# Designing a helical binder for a Nudix hydrolase domain

A methionine sits among glutamates on one helix of the target, a Nudix hydrolase domain-containing protein. That helix and its neighbouring loops form the site for a 68-residue minibinder with two helices.

Target sequence: MSDRKIHATFECFVKKDDKYLMLHRNSDKKIMPNVWMAPGGKREQGEGLFEAAHREVMEETGLKIKNLKIRATGVGWLQDIGTEVFFHMIVADFKNGEVIDSPDGELRWLTVDEIKKLPNLLAEFSSEILDHIFGDKKNVISYKAIYDHGNHMVEFTLEKN

Starting binder: GKRRFPLLLTEEEMERLMEAVKQLEQAFQEEYRTSPDPGVREAAFDRMMAAAYARYLLKKQYYKGKRQ

In silico complex, binder last:
Amino acid sequence: MSDRKIHATFECFVKKDDKYLMLHRNSDKKIMPNVWMAPGGKREQGEGLFEAAHREVMEETGLKIKNLKIRATGVGWLQDIGTEVFFHMIVADFKNGEVIDSPDGELRWLTVDEIKKLPNLLAEFSSEILDHIFGDKKNVISYKAIYDHGNHMVEFTLEKN
Amino acid sequence: GKRRFPLLLTEEEMERLMEAVKQLEQAFQEEYRTSPDPGVREAAFDRMMAAAYARYLLKKQYYKGKRQ
Repeated sequence: MSDRKIHATFECFVKKDDKYLMLHRNSDKKIMPNVWMAPGGKREQGEGLFEAAHREVMEETGLKIKNLKIRATGVGWLQDIGTEVFFHMIVADFKNGEVIDSPDGELRWLTVDEIKKLPNLLAEFSSEILDHIFGDKKNVISYKAIYDHGNHMVEFTLEKN
Repeated sequence: GKRRFPLLLTEEEMERLMEAVKQLEQAFQEEYRTSPDPGVREAAFDRMMAAAYARYLLKKQYYKGKRQ
């Protein structure tokens, strides 16, 4: 039986007042170049999910965060590069720090309405999904997303709970 | 405004500094993951985060310079 490779990834939406921190990924990124997403990255071997979120948000933005909550999980499939992703989406509160620049792209504090209007927002972030992730209901949703290339989603399934 | 300190480093010096800080971050993260003592784990976590912040500052300057 061949070994299956799955990348463990996460995104962490940092909330400050009525805004969330979004990252416009640089054009030289291998995965999702030029796409608006939240700060995030790979969870390393042996690393806890919230441990990784604290580390990656600090490395990418210079911010400390608190009150981390899992809001979504699921799988992504990037057909063109053969990459399977098991992901978590976290929402956290801003604790302290100042965002000016990021080594990974452009950072902006945006309201939910502004996020919904972004060009080249990650295709799975429909208004319904964003409203759940940022809304008052506390259950965790699970979905599958299949991309054939870049930010071009060809399948999306919100899993039955 | 906050006081600023200019630091002029060659590209090679920046790369060496970034690598050194990355190694420190990894060492503190390993201590955090493996220590049985909660107090030692908390201190290691704080030090890991300090190293992560240093990496943020260095990477921001390094890649800004390379994109110009």

All structures and outcomes here are predictions, with no affinity measurements behind them. Each mutant is made from the parent sequence, the best binder so far, and its substitutions carry forward only if it outranks that parent.

## 1. Positions 52 and 55

How would you rate alanine 52 to isoleucine with arginine 55 to lysine? Most likely harmful to predicted binding.

In the parent's second helix, Ala52 rests on the target's Met58, and Arg55 forms a salt bridge with the target's Glu59. The mutant has no reliable pose, so crowding by the branched isoleucine is only a guess.

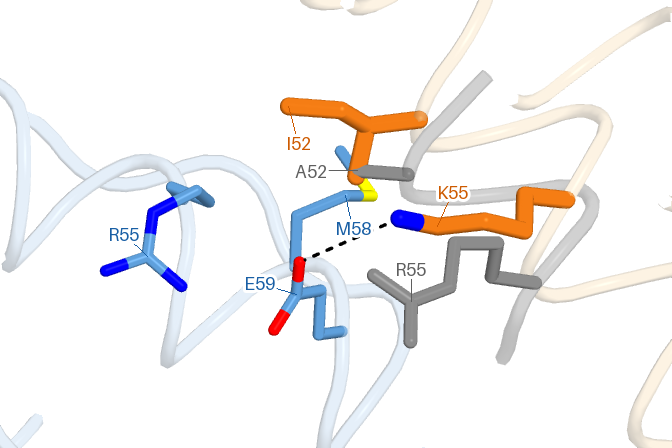
Alanine 52 to isoleucine and arginine 55 to lysine near the target's Arg55, Met58 and Glu59, with old side chains gray, new ones orange and target residues blue. Only one of the repeated predictions is pictured each time, with dashes for its possible hydrogen bonds; some don't hold up in repeat predictions, and the text doesn't count them.

## 2. Positions 29, 49 and 52

Do glutamine 29 to glutamate, methionine 49 to phenylalanine and alanine 52 to leucine make the association less stable? Yes, the predicted association is far less stable.

Gln29, on the first helix, hydrogen-bonds to the target's Glu47 and Glu51, which a glutamate could repel. Met49 lies against the target's His54 and Met58, and Ala52 shares Met58. The mutant's placement is too uncertain to separate charge from bulk.

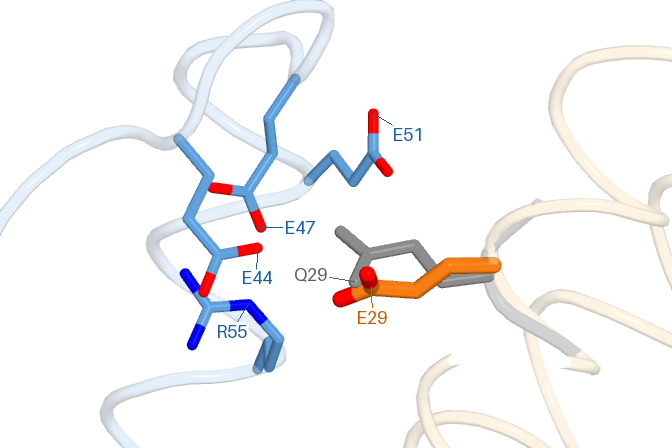
Glutamine 29 to glutamate, overlaid on the parent's pose, near the target's Glu44, Glu47 and Glu51.

## 3. Positions 59 and 60

How should lysine 59 to arginine with lysine 60 to valine rank against the parent sequence? Above it in predicted binding, so both carry forward.

On the second helix, Arg59 keeps the lysine's packing on the target's Pro103 and adds a salt bridge to its Asp104. Val60 packs on the target's Asp101, as the lysine did. Arginine's longer reach may explain the gain, though hydrogen bonds also shift elsewhere.

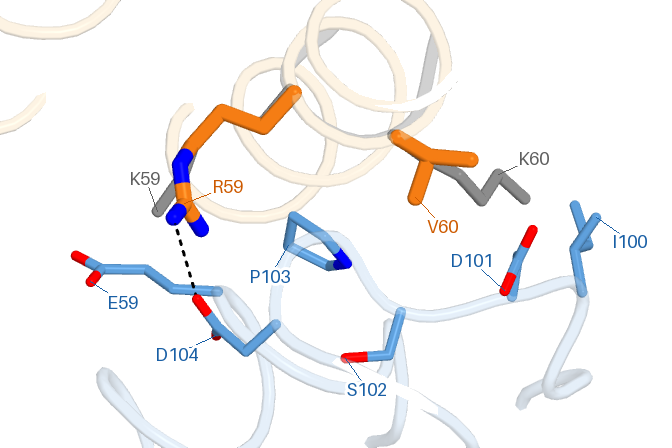
Lysine 59 to arginine and lysine 60 to valine beside the target's Asp101, Pro103 and Asp104.

## 4. Positions 32 and 33

What rating suits tyrosine 32 to phenylalanine with arginine 33 to phenylalanine? Most likely very harmful to predicted binding.

Either ring at position 32, on the first helix, packs on the target's Glu51. Phe33 lies against the target's Gly46 and Glu47 but cannot make arginine's hydrogen bond to the Gly46 backbone. Losing a donor and a positive charge beside acidic residues is a plausible cost.

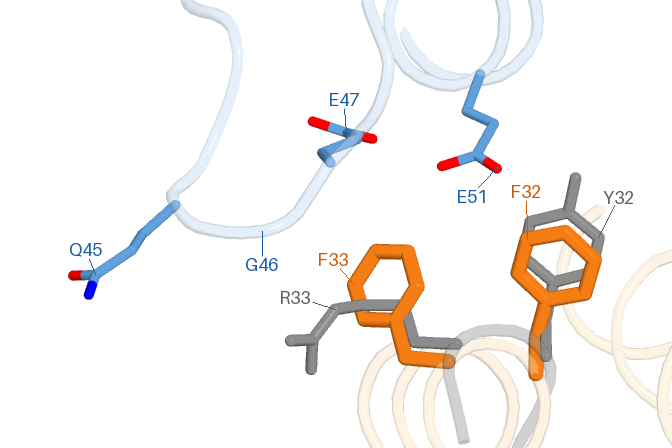
Tyrosine 32 and arginine 33 to phenylalanine near the target's Gly46, Glu47 and Glu51.

## 5. Positions 52, 53 and 57

Is the complex less stable with alanine 52 to lysine, tyrosine 53 to phenylalanine and leucine 57 to tyrosine? Yes, it is predicted to be much less stable.

The parent's Ala52 and Tyr53 meet the target's Met58, and Tyr53 also covers its Gly62. Leu57 only grazes the target's Ile100. Lysine may be too long and polar beside the methionine, but no dependable pose emerges to show this.

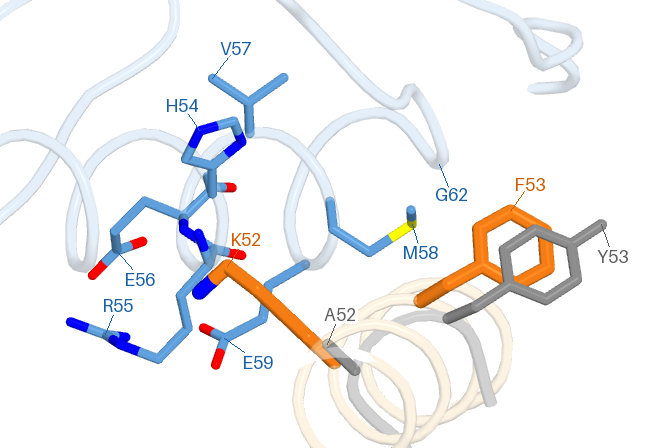
Alanine 52 to lysine and tyrosine 53 to phenylalanine, overlaid on the parent's pose, near the target's Met58 and Gly62.

## 6. Positions 25 and 48

Where does glutamate 25 to serine with methionine 48 to tryptophan rank? Above the parent in predicted binding, and both substitutions are kept.

Ser25 makes no lasting contact, but it removes a negative charge near the target's Glu59. Met48 had no stable contact, whereas Trp48, on the second helix, spreads its ring over the target's Glu51 and Arg55. The binder's Arg33 also gains a salt bridge to that Glu51. Reduced repulsion and added packing could both help.

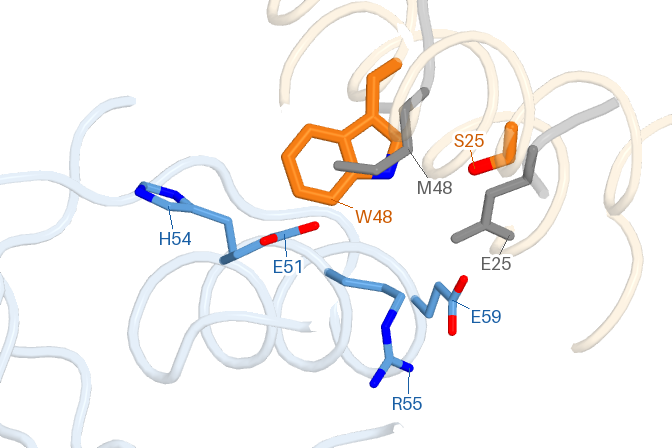
Glutamate 25 to serine and methionine 48 to tryptophan near the target's Glu51, Arg55 and Glu59.

## 7. Positions 52, 56 and 67

How would you judge alanine 52 to aspartate, tyrosine 56 to arginine and arginine 67 to glutamate? Probably very damaging to predicted binding.

The parent's Tyr56 packs along the target's Glu59 to Gly62 and hydrogen-bonds to its backbone at Ile100 and Asp101. Arg67, near the binder's end, bonds to the target's Pro103 backbone. The mutant cannot be placed with confidence. Removing that ring while adding two acids at an acidic site may be too much.

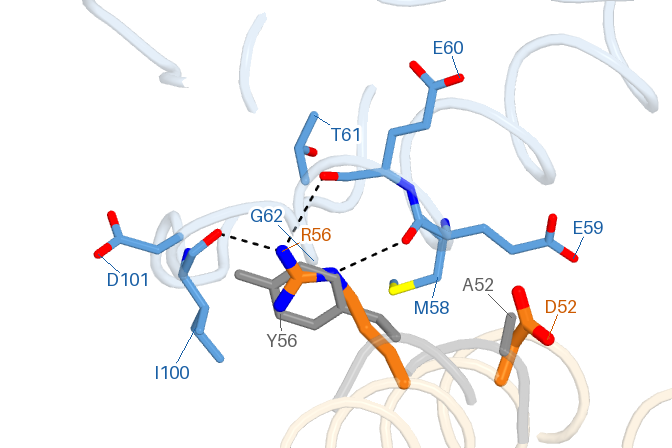
Tyrosine 56 to arginine and alanine 52 to aspartate near the target's Met58, Glu59, Ile100 and Asp101.

## 8. Positions 33 and 56

Do arginine 33 to asparagine and tyrosine 56 to histidine destabilize the association? Yes, greatly, according to the prediction.

Asn33 hydrogen-bonds to the target's Glu51, but the salt bridge and the bond to its Gly46 are gone. His56 still touches the target's Glu59, Thr61 and Gly62, yet loses the loop around its Asp101. Both replacements seem too short to span what the originals did.

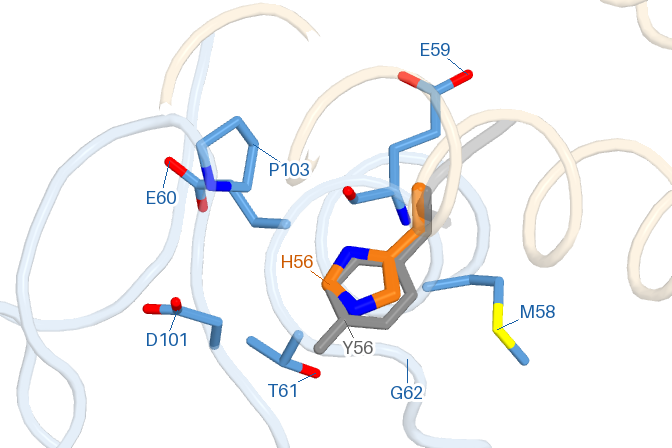
Tyrosine 56 to histidine near the target's Glu59, Thr61, Gly62 and Asp101.

## 9. Positions 29 and 67

How does glutamine 29 to asparagine with arginine 67 to isoleucine compare with the parent sequence? It falls below it in predicted binding.

Asn29, one carbon shorter, loses the hydrogen bonds to the target's Glu47 and Glu51. Ile67 cannot bond to the target's Pro103 backbone. The binder's Arg33 loses its polar contacts too, suggesting that it and Gln29 work as a network.

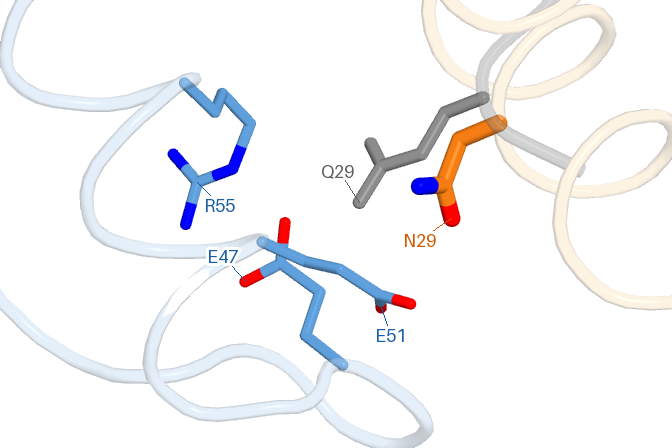
Glutamine 29 to asparagine near the target's Glu47 and Glu51.

## 10. Positions 26, 55 and 64

How would you rate glutamine 26 to arginine, arginine 55 to tyrosine and lysine 64 to arginine? Most likely beneficial to predicted binding, and all three enter the parent sequence.

Gln26 had no consistent partner, but Arg26 forms salt bridges from the first helix to the target's Glu44 and Glu59, despite the target's Arg55 nearby. The binder's Tyr55 packs on that Glu59 in place of the old salt bridge. Arg64 turns a glancing contact with the target's Asp101 into packing and a salt bridge. Better charge pairing probably helps, though no substitution is tested alone.

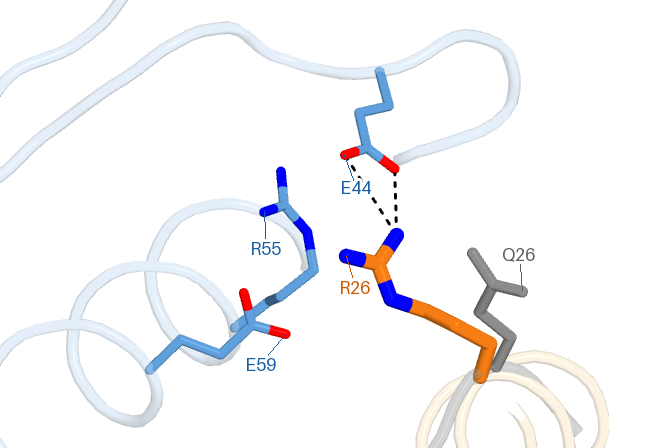
Glutamine 26 to arginine near the target's Glu44, Arg55 and Glu59.

## 11. Positions 29, 52 and 67

Do glutamine 29 to glutamate, alanine 52 to glutamate and arginine 67 to lysine leave the complex less stable? Yes, far less stable in the prediction.

Glu29 gives up its hydrogen bonds and faces the target's Glu44, Glu47 and Glu51. Glu52 still touches the target's Met58 but approaches its Glu59. Lys67 loses the salt bridge that Arg67 makes to the target's Asp101 in this parent. Repulsion is a likely contributor.

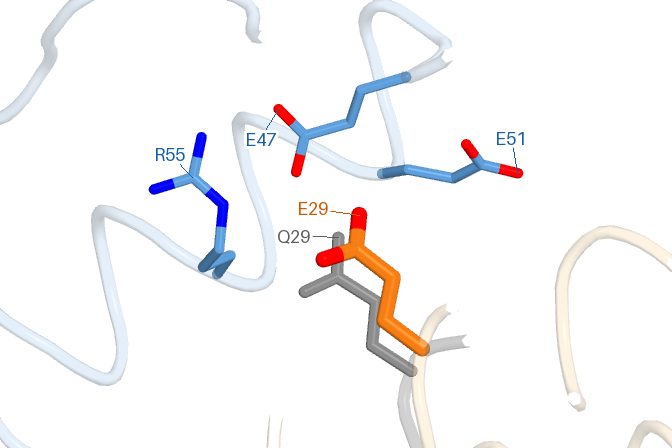
Glutamine 29 to glutamate near the target's Glu47, Glu51 and Arg55.

## 12. Positions 26, 33 and 59

Where should arginine 26 to alanine, arginine 33 to isoleucine and arginine 59 to isoleucine place the mutant? Far below the parent in predicted binding.

Ala26 loses steady contact, while Ile33 and Ile59 merely pack on the target's Glu51 and Pro103 respectively. All three positions lose their salt bridges, and nonpolar contact apparently cannot compensate.

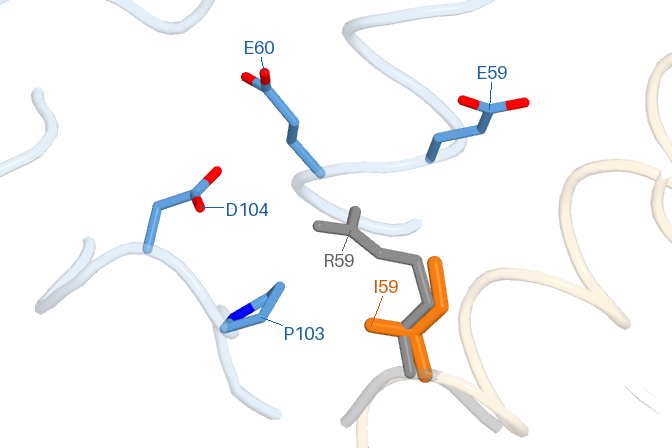
Arginine 59 to isoleucine near the target's Glu59, Pro103 and Asp104.

## 13. Positions 33, 52 and 60

What rating fits arginine 33 to tyrosine, alanine 52 to leucine and valine 60 to isoleucine? Most likely very harmful to predicted binding.

Tyr33 trades arginine's polar bonds for packing on the target's Glu51. Leu52 reaches beyond the target's Met58 to its Arg55 and Glu59, while Ile60 keeps valine's contact with its Asp101. The binder's Gln29 loses its hydrogen bonds, so the extra bulk may unsettle the polar network.

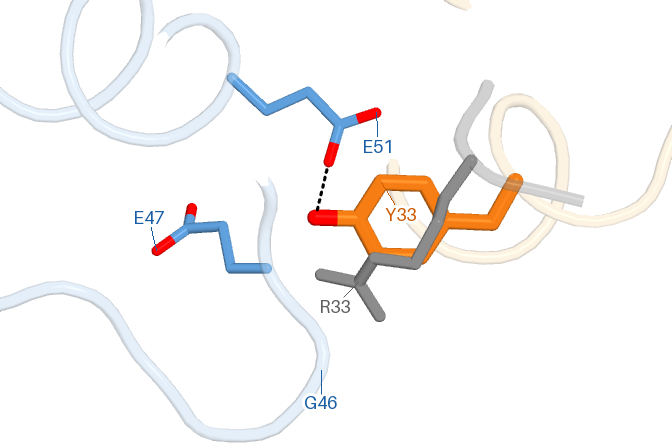
Arginine 33 to tyrosine near the target's Gly46, Glu47 and Glu51.

## 14. Positions 29 and 59

Do glutamine 29 to arginine and arginine 59 to tyrosine lower the stability of the association? Yes, the predicted drop is large.

Arg29 forms salt bridges with the target's Glu44 and Glu47 but nears its Arg55, and the binder's Gln29 and Arg33 links to the target's Glu51 disappear. Tyr59 stays on the target's Pro103, reducing the salt bridge with its Asp104 to a hydrogen bond. Positive charge seems to need the right placement.

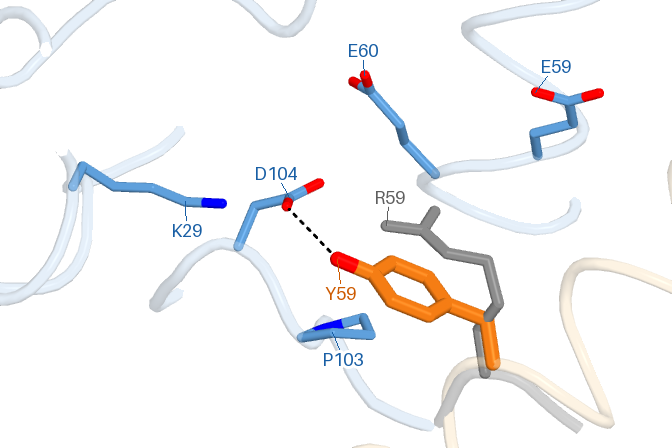
Arginine 59 to tyrosine near the target's Glu59, Pro103 and Asp104.

## 15. Positions 56 and 57

How should tyrosine 56 to glycine with leucine 57 to asparagine be ranked? Far below the parent sequence in predicted binding.

Gly56 gives up the ring's broad packing and its hydrogen bond to the target's Asp101 backbone. Asn57 skims the target's Ile100, as leucine did. The missing ring is the likelier cause, and glycine may also loosen the helix.

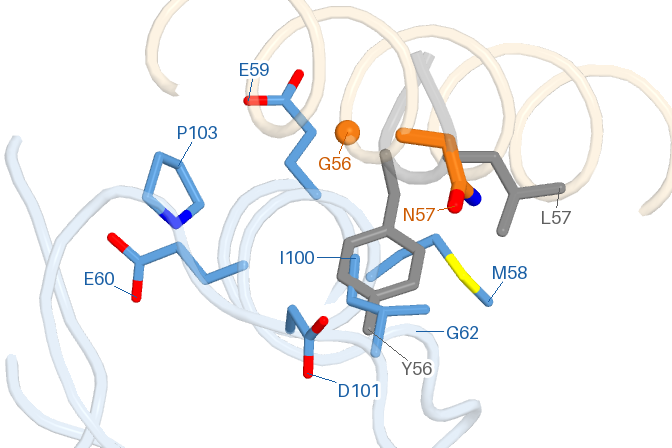
Tyrosine 56 to glycine and leucine 57 to asparagine near the target's Glu59, Gly62, Ile100 and Asp101.

## 16. Positions 29 and 57

How would you judge glutamine 29 to glutamate with leucine 57 to tyrosine? Probably harmful to predicted binding.

Glu29 again replaces hydrogen bonds with like charge beside the target's Glu47 and Glu51, a plausible cause. Tyr57 finds no steady partner, and the binder's Tyr56 loses its packing on the target's Ile100.

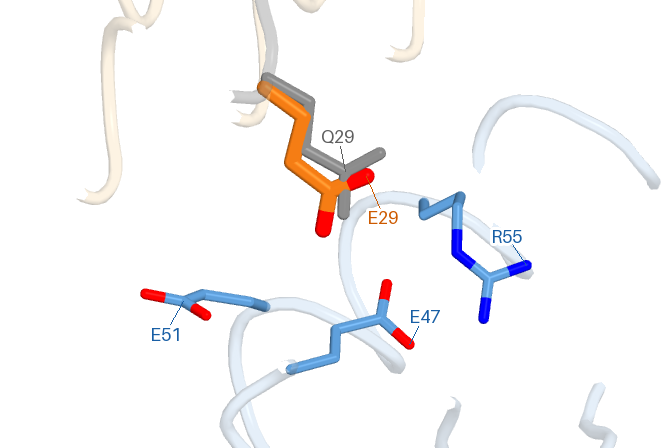
Glutamine 29 to glutamate near the target's Glu47 and Glu51.

## What this target asks of a binder

The best design is mutant 10, which also carries the substitutions of mutants 3 and 6. Its modelled interface is confident, and its predicted binding is far better than the starting binder's.

Final binder: GKRRFPLLLTEEEMERLMEAVKQLSRAFQEEYRTSPDPGVREAAFDRWMAAAYAYYLLRVQYYRGKRQ

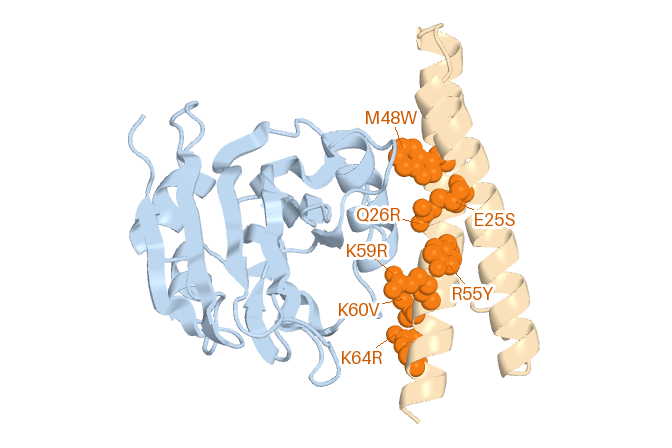
The final complex, with the target pale blue, the binder pale orange and side chains that differ from the start as orange spheres.

The predictions favor a packed centre flanked by well-placed arginines, though every mutant combines substitutions, so single-position preferences remain inferences. The binder's Phe45, Trp48, Met49 and Tyr53 supply large side chains around the target's His54 and Met58, with a small Ala52 among them. Tyr56 spans from the target's Glu59 to its Asp101 loop, and Tyr55 and Val60 add packing alongside.

On the first helix, the models favor Arg26 for the target's Glu44 and Glu59, a neutral Gln29 for its Glu47 and Glu51, and Arg33 for its Gly46 and Glu51. On the second, Arg59 pairs with the target's Asp104, and Arg64 and Arg67 with its Asp101.

The predictions argue against adding acids opposite the target's glutamates, enlarging the binder's Ala52, shortening its Gln29, replacing its Tyr56, or trading its Arg33 and Arg59 for uncharged side chains.